# Tuning a nanobody against an Algoriella acetyltransferase

The starting design is a 118-residue nanobody: QVKLEESGGGLVQAGGSLRLSCAASGRDFEIYQSGWFRQTPGKERELVAAILESIGITHYADSVKGRFTISRDNAKSTVYLQMNSLKPEDTAVYYCAAIDGISYEEYWGPGTQVTVSS

Its target is a RimJ/RimL family protein N-acetyltransferase from Algoriella: MHHLKFETERLIIEPMTKEDTDFIYQLVNTEGWLKNIGDRKVNTKEDATAYIKKIVNNSNYTYLVFKQKENQQPLGLVTLIKRDYLEDYDIGFAILPEFEKKGFAYEASKKLMEIIETENICTKVFAITLPENTPSILLIKKLGLTYVNEIHEDNETLSVYQKVF

Backbone model:
């Protein structure tokens, strides 16, 4: 049961629910997720269900699943997260490797950026990423965010980008 | 357990406005998504508007875009539907629905009648 739904040319974008357990289990265990986002210790489908519950029950996190319109195939996530070390929300994205480089992550992220602006969710948005994560940086720049500075969190250096609406 | 109750329905002339309210009560709940649905006799319920409670992003049926606005008051666990420029085809029973993030259960109110006269 999905009340809230957004559409793009090729995608349907919906809030993450427990029905996404298998997809989330797969996504958070991809090489890209483990390298660039971090190990969430999701080793079973029950762990994935618990992970989803923690996210859904935390108002600082908004996870939206984007799916192919034609077959409802889940492809990835776009996120808004309120972090205590940023002035406002950061936008994030992740996609299954087999769907990379087809413009899907950009298409979903651009739609989320449009919703943020149109509904006045916040006046500026951030993105954070590892400085060496070139694909993420290119997408962030394509969304119109510009470099601000670097920060140090959890013994990692993160590049910070922003867009003011 | 969550209980939803709608209020604000009634009779209004075409071009008029109504504001529906949906109050959530109970214990051990945290609403994840809220929505308004409507149903005319012999038809299935259709989505009118929805809101994601965490950040307040919204979605509307094409038939109501620009005329209806969904909003929330998280302090009072209440969701509203402001209906402007009402048309006779908006006549329906309006239902509030919510998904509780703790239980993942869907809850529905009993409905409120909205009648738009020409």
């Amino acid at each position: 049961m999905h009340h809230l739904k957004f559409e793009t040319e090729r995608l349907i974008i919906e809030p993450m629910t427990k029905e996404d357990t298998d997809f989330i289990y797969q996504l958070v265990n991809t090489e890209g997720w483990l390298k660039n986002i971090g190990d969430r210790k999701v080793n079973t489908k029950e762990d994935a269900t618990a992970y989803i519950k923690k996210i859904v029950n935390n108002s600082n996190y908004t996870y939206l699943v984007f799916k192919q319109k034609e077959n409802q195939q889940p492809l990835g996530l776009v996120t808004l997260i309120k972090r205590d070390y940023l002035e406002d929300y950061d936008i994030g994205f992740a996609i299954l490797p087999e769907f990379e480089k087809k413009g899907f992550a950009y298409e979903a992220s651009k739609k989320l950026m449009e919703i943020i602006e149109t509904e006045n969710i916040c006046t500026k948005v951030f993105a954070i990423t590892l400085p060496e994560n070139t694909p993420s940086i290119l997408l962030i720049k394509k969304l119109g965010l510009t470099y601000v500075n670097e920060i140090h969190e959890d013994n990692e250096t993160l590049s910070v980008y922003q867009k003011v609406f | 357990q969550v209980k939803l109750e709608e209020s604000g329905g009634g009779l209004v002339q075409a071009g008029g406005s109504l504001r529906l309210s949906c109050a959530a009560s109970g214990r051990d709940f945290e609403i994840y998504q809220s929505g308004w649905f409507r149903q005319t006799p012999g038809k299935e319920r259709e989505l009118v508007a929805a809101i994601l409670e965490s950040i307040g992003i919204t979605h509307y049926a094409d038939s109501v875009k620009g005329r209806f606005t969904i909003s929330r008051d998280n302090a009072k666990s209440t969701v509203y539907l402001q209906m402007n420029s009402l048309k006779p085809e908006d006549t329906a029973v309006y239902y509030c629905a919510a998904i509780d993030g703790i239980s993942y259960e869907e809850y529905w109110g009993p409905g409120t009648q909205v009648t738009v006269s020409s």

Numbering runs sequentially along each chain, without an antibody scheme. All structures and binding outcomes here are computed, and none has been measured.

In CDR1, the binder's Y32 and Q33 rest against target P15 and hydrogen-bond to the target's backbone. CDR2 sets I55 against target T62 and Y89, and I57 against the hydrophobic target residues F6, I115 and I121. From CDR3, Y104 lies along target K18 and K53. This design is the current lead until a mutant outranks it.

## Y32F

Is Y32F a predicted upgrade for binding? No, it's a downgrade. Phenylalanine still meets target P15 and V56, but loses tyrosine's packing on target M16 and the hydrogen bond to that residue's backbone. The hydroxyl probably helps anchor CDR1.

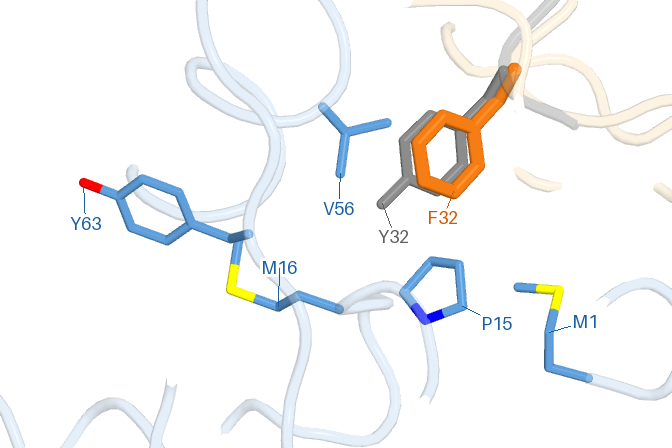
Y32F, with the old side chain in gray, the new one in orange, and target residues including P15, M16 and V56 in blue. Only one of the repeated predictions is pictured each time, with dashes for its possible hydrogen bonds; a bond that most other predictions lack is treated as absent in the text.

## T58M

Suppose someone says T58M is a better binder than the current lead: would you agree? The prediction disagrees, and has it binding worse. This CDR2 threonine hydrogen-bonds to target E119 through both backbone and side chain. Methionine has no hydroxyl to offer the carboxylate and keeps only the backbone bond, which likely explains the loss.

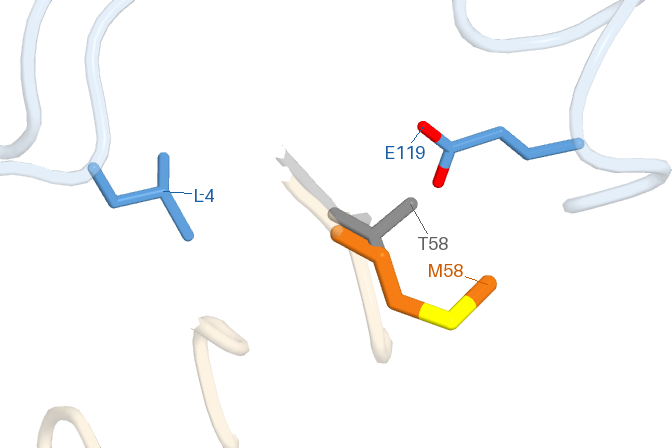
T58M beside target L4 and E119.

## Y104R

What does Y104R do to predicted affinity? It lowers it. Tyrosine lies against target K18 and K53 and bonds to the latter's backbone, whereas arginine only grazes target T17. A positive charge is plausibly a poor replacement for a ring between two lysines.

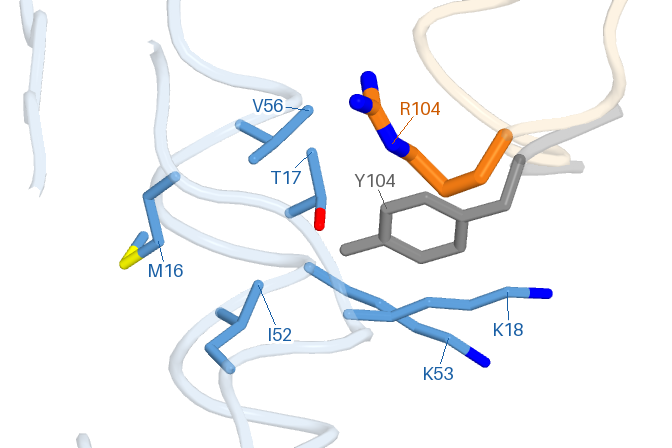
Y104R near target T17, K18 and K53.

## I57N

Would you expect I57N to be an upgrade? It's a large downgrade in predicted binding. Isoleucine nestles among target F6, I115 and I121, and burying a polar amide there is probably costly. The mutant cannot be placed reliably on the target, so its contacts are unknown.

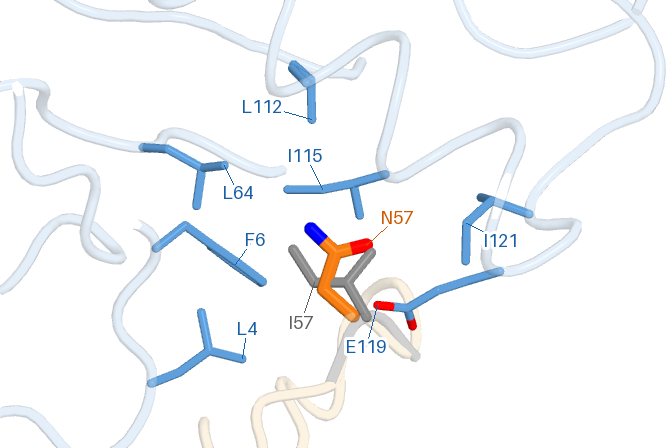
I57N laid onto the earlier design's pose, near target F6, I115 and I121.

## Y104H

Do you agree that Y104H should bind better than the current lead? It is computed to be about equal, so tyrosine stays. Histidine retains the packing against target K18 and K53 without the backbone hydrogen bond, suggesting that the ring matters more than that bond.

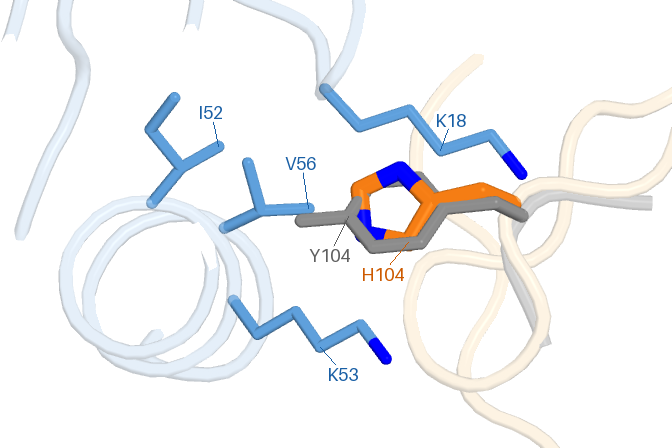
Y104H with target K18, I52, K53 and V56.

## I51D

What happens to modelled affinity with I51D? It falls sharply. This CDR2 isoleucine only brushes target L4, and the mutant has no dependable pose, so contacts offer little explanation. Position 51 usually faces into a nanobody's core, where a charge could unsettle the loop.

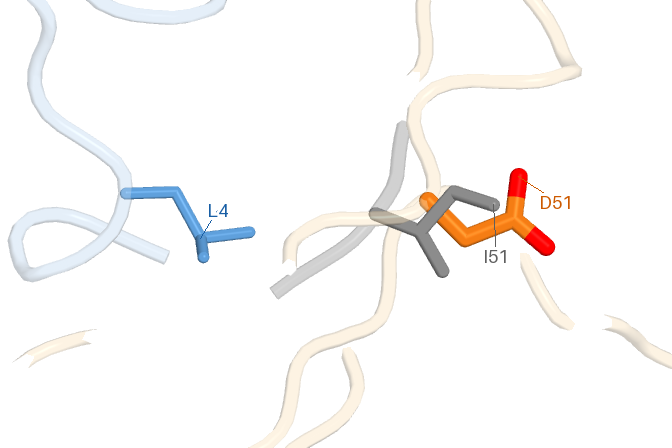
I51D near target L4.

## I51T

Is I51T an upgrade, then? No, predicted binding weakens. Threonine touches target L4 as lightly as isoleucine does, but binder T58 loses its backbone hydrogen bond to target E119. Both mutations at 51 fit the idea that a hydrophobic residue supports CDR2 from behind.

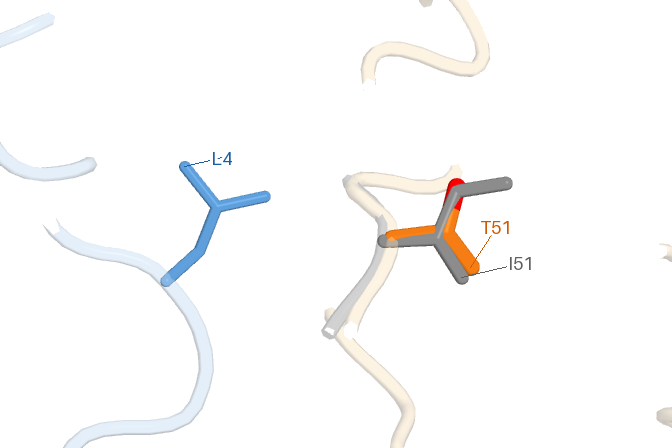
I51T near target L4.

## S54N and G101A

Would you accept that S54N with G101A makes a better binder? The prediction agrees, and this mutant becomes the current lead. In CDR2, asparagine keeps serine's contact with target S59 and bond to T62, and its longer amide adds bonds to the backbone of target S59 and Y61. Binder I55 also trades target T62 for L80 and I121. In CDR3, alanine skims target V56 and N57, just as glycine does. The visible gains cluster around position 54, but neither mutation is tested alone, so neither can claim the credit.

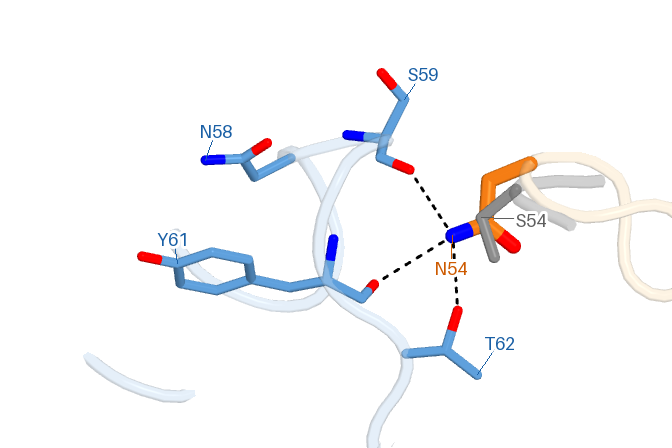
S54N with target N58, S59, Y61 and T62.

## Y104F

What does Y104F do to computed affinity? It raises it, and is carried forward. Phenylalanine gives up the bond to target K53's backbone but adds target I52 and V56 to its lysine contacts. Binder A101 also gains a backbone bond to target N57. Without the hydroxyl, the ring seems to settle better against nonpolar surface.

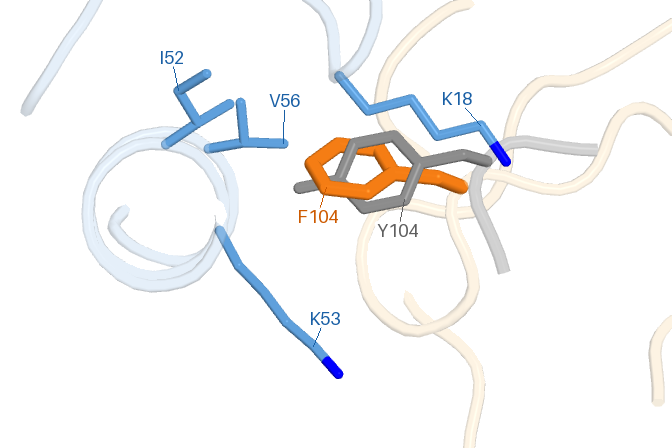
Y104F among target K18, I52, K53 and V56.

## I55V

Is I55V a step up from the current lead? No, it's a large step down in predicted binding. Isoleucine spans target L80, Y89 and I121, while valine holds only Y89. The nanobody shifts, and binder H59 and A101 lose contacts too. The reach of one extra carbon appears important for seating CDR2.

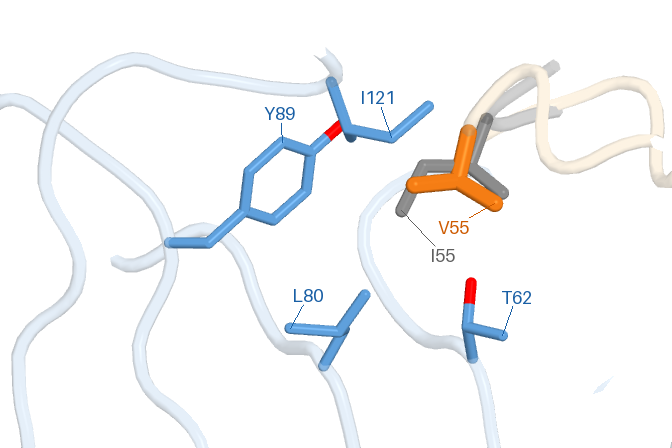
I55V with target T62, L80, Y89 and I121.

## I102D

If someone calls I102D the better binder, do you agree? It is indeed predicted to bind better, and joins the current lead. The contacts don't explain why. At this stage the CDR3 isoleucine's backbone bonds to target K53, whereas aspartate only brushes target K53 and N57, and binder F104 loses its packing on that lysine. Attraction between the new negative charge and nearby target lysines is one possibility.

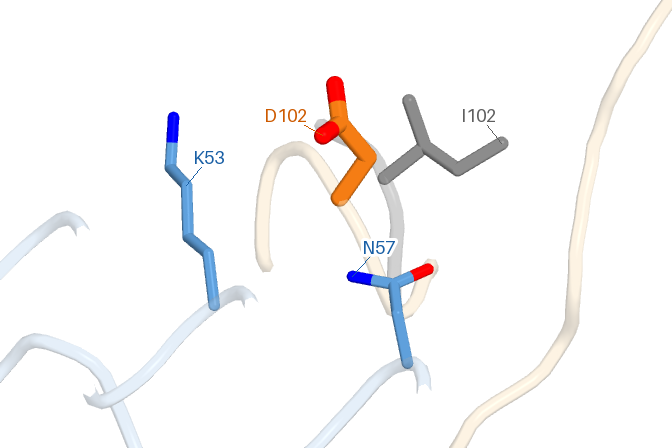
I102D beside target K53 and N57.

## E53W

How does E53W change predicted affinity? It raises it, so this mutation is kept too. Neither residue at this CDR2 position touches the target consistently, and neighboring binder N54 loses its bonds to target Y61 and T62. The contacts leave the gain unexplained.

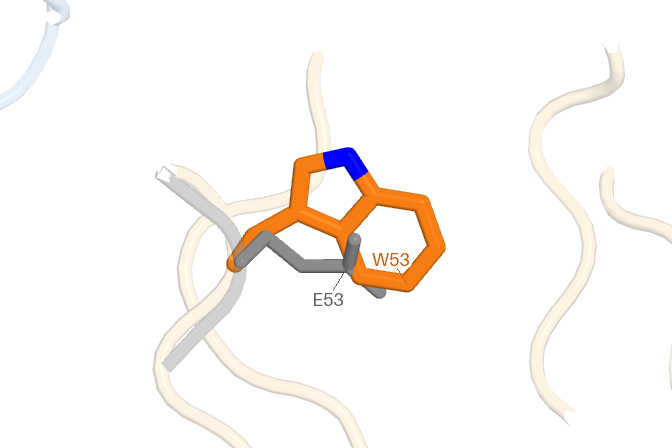
E53W, with no target residue close enough to be drawn.

## A101T

Is A101T an upgrade in modelled binding? No, it's a sideways move, and alanine stays. Threonine adds packing against target V56 and bonds to target N57 through its side chain, where alanine uses its backbone. Exchanging one hydrogen bond for another may bring little net benefit.

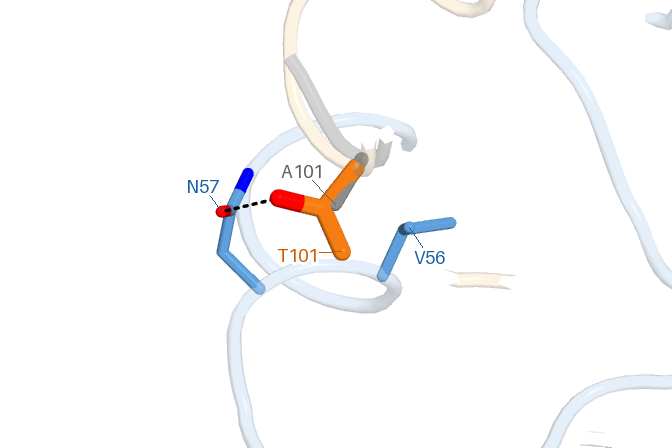
A101T beside target V56 and N57.

## F104H

Would you agree that F104H outdoes the current lead? The prediction says it binds worse. Phenylalanine now covers target T17, K18, K53 and V56, but histidine keeps only the first two, and binder A101 loses its bond to target N57. The smaller, more polar ring, which earlier only matched tyrosine, probably suits this patch less well.

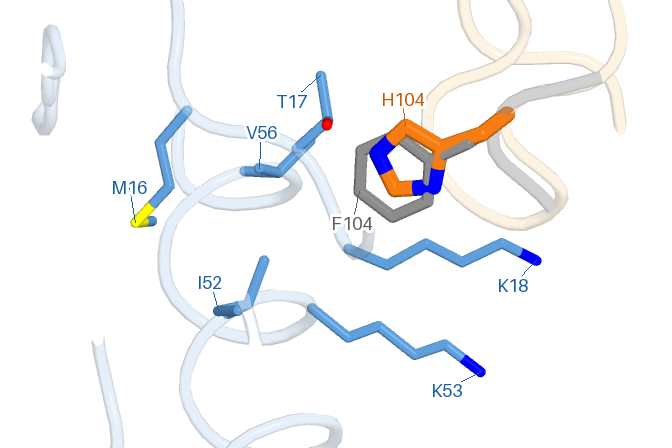
F104H with target T17, K18, K53 and V56.

## Q33Y

What does Q33Y do to expected affinity? It lowers it. Glutamine bonds to the backbone of target L4 and rests on P15. Tyrosine instead bonds to the backbone of target M1 and leans on H3. Contacts nearer the chain's tip, which is often mobile, may be a poor substitute.

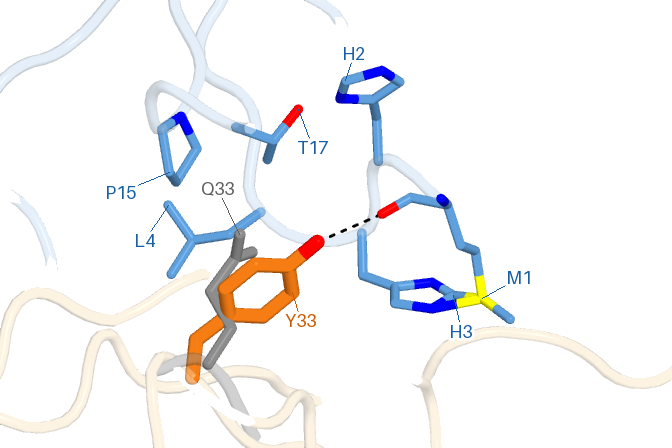
Q33Y near target M1, H3, L4 and P15.

## F104W

Does F104W count as an upgrade? No, predicted binding is about level, and phenylalanine stays. Tryptophan adds target M1 and I52 but lets go of K53, while binder A101 and S103 lose backbone bonds to the target. The larger ring's gains seem to be offset elsewhere in CDR3.

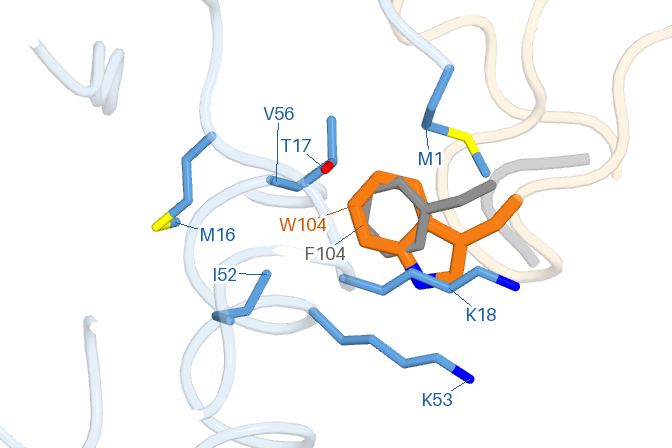
F104W with target M1, T17, K18, I52, K53 and V56.

## I57V and F104L

Do you agree that I57V with F104L should bind better? The pair is predicted to bind far worse, and is dropped. Valine still meets target F6, I115 and I121, and leucine keeps all of phenylalanine's partners except target T17. Binder I55 loses target L80 and binder S103 loses its bond to target K18, although binder N54 regains hydrogen bonds. Smaller side chains may fill both patches less snugly, but the blame cannot be assigned to either mutation.

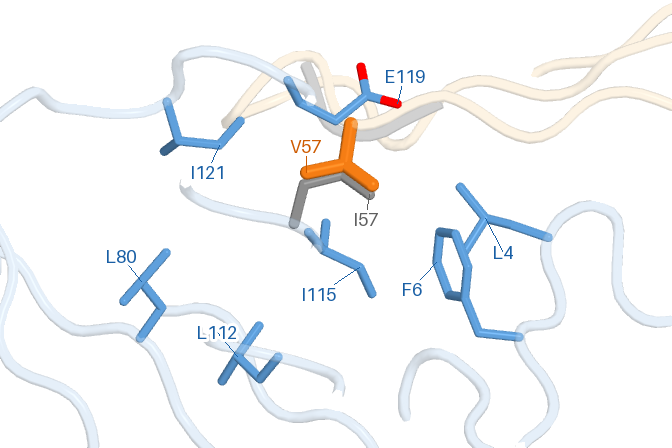
I57V near target F6, I115 and I121.

## What this target wants

The best design overall carries E53W, S54N, G101A, I102D and Y104F. It has a confidently modelled interface and is predicted to bind far better than the start.

Its sequence is: QVKLEESGGGLVQAGGSLRLSCAASGRDFEIYQSGWFRQTPGKERELVAAILWNIGITHYADSVKGRFTISRDNAKSTVYLQMNSLKPEDTAVYYCAAIDADSFEEYWGPGTQVTVSS

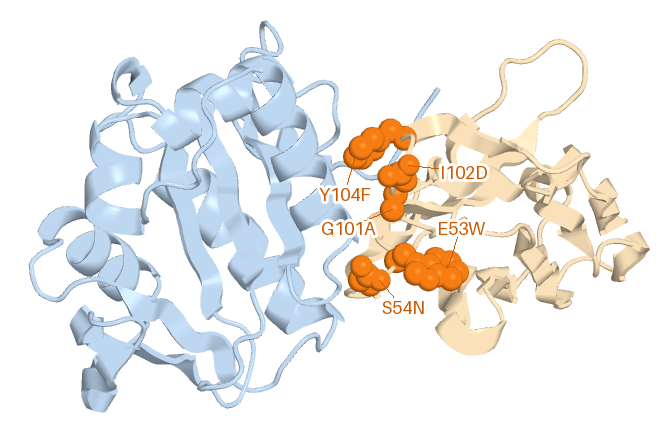
The whole final complex, with the target in pale blue, the binder in pale orange and the side chains that differ from the start as orange spheres.

The predictions favor a hydrophobic CDR2, with binder I55 reaching target L80, Y89 and I121, binder I57 against target F6, I115 and I121, and binder I51 probably bracing the loop. At binder position 104 they favor a largely nonpolar aromatic ring near target K18 and V56, with phenylalanine and tryptophan about equal. Around these patches, they prefer the hydrogen-bonding side chains of binder Y32, Q33 and T58. They also favor binder N54 and A101 as a pair, along with D102 and W53, whose contributions remain unexplained.

On the binder, the predictions argue against polar residues at 51 or 57, a shorter side chain at 55, arginine or histidine at 104, and shrinking 57 and 104 together. They also discourage giving up the hydroxyls at 32 and 58, or putting tyrosine at 33.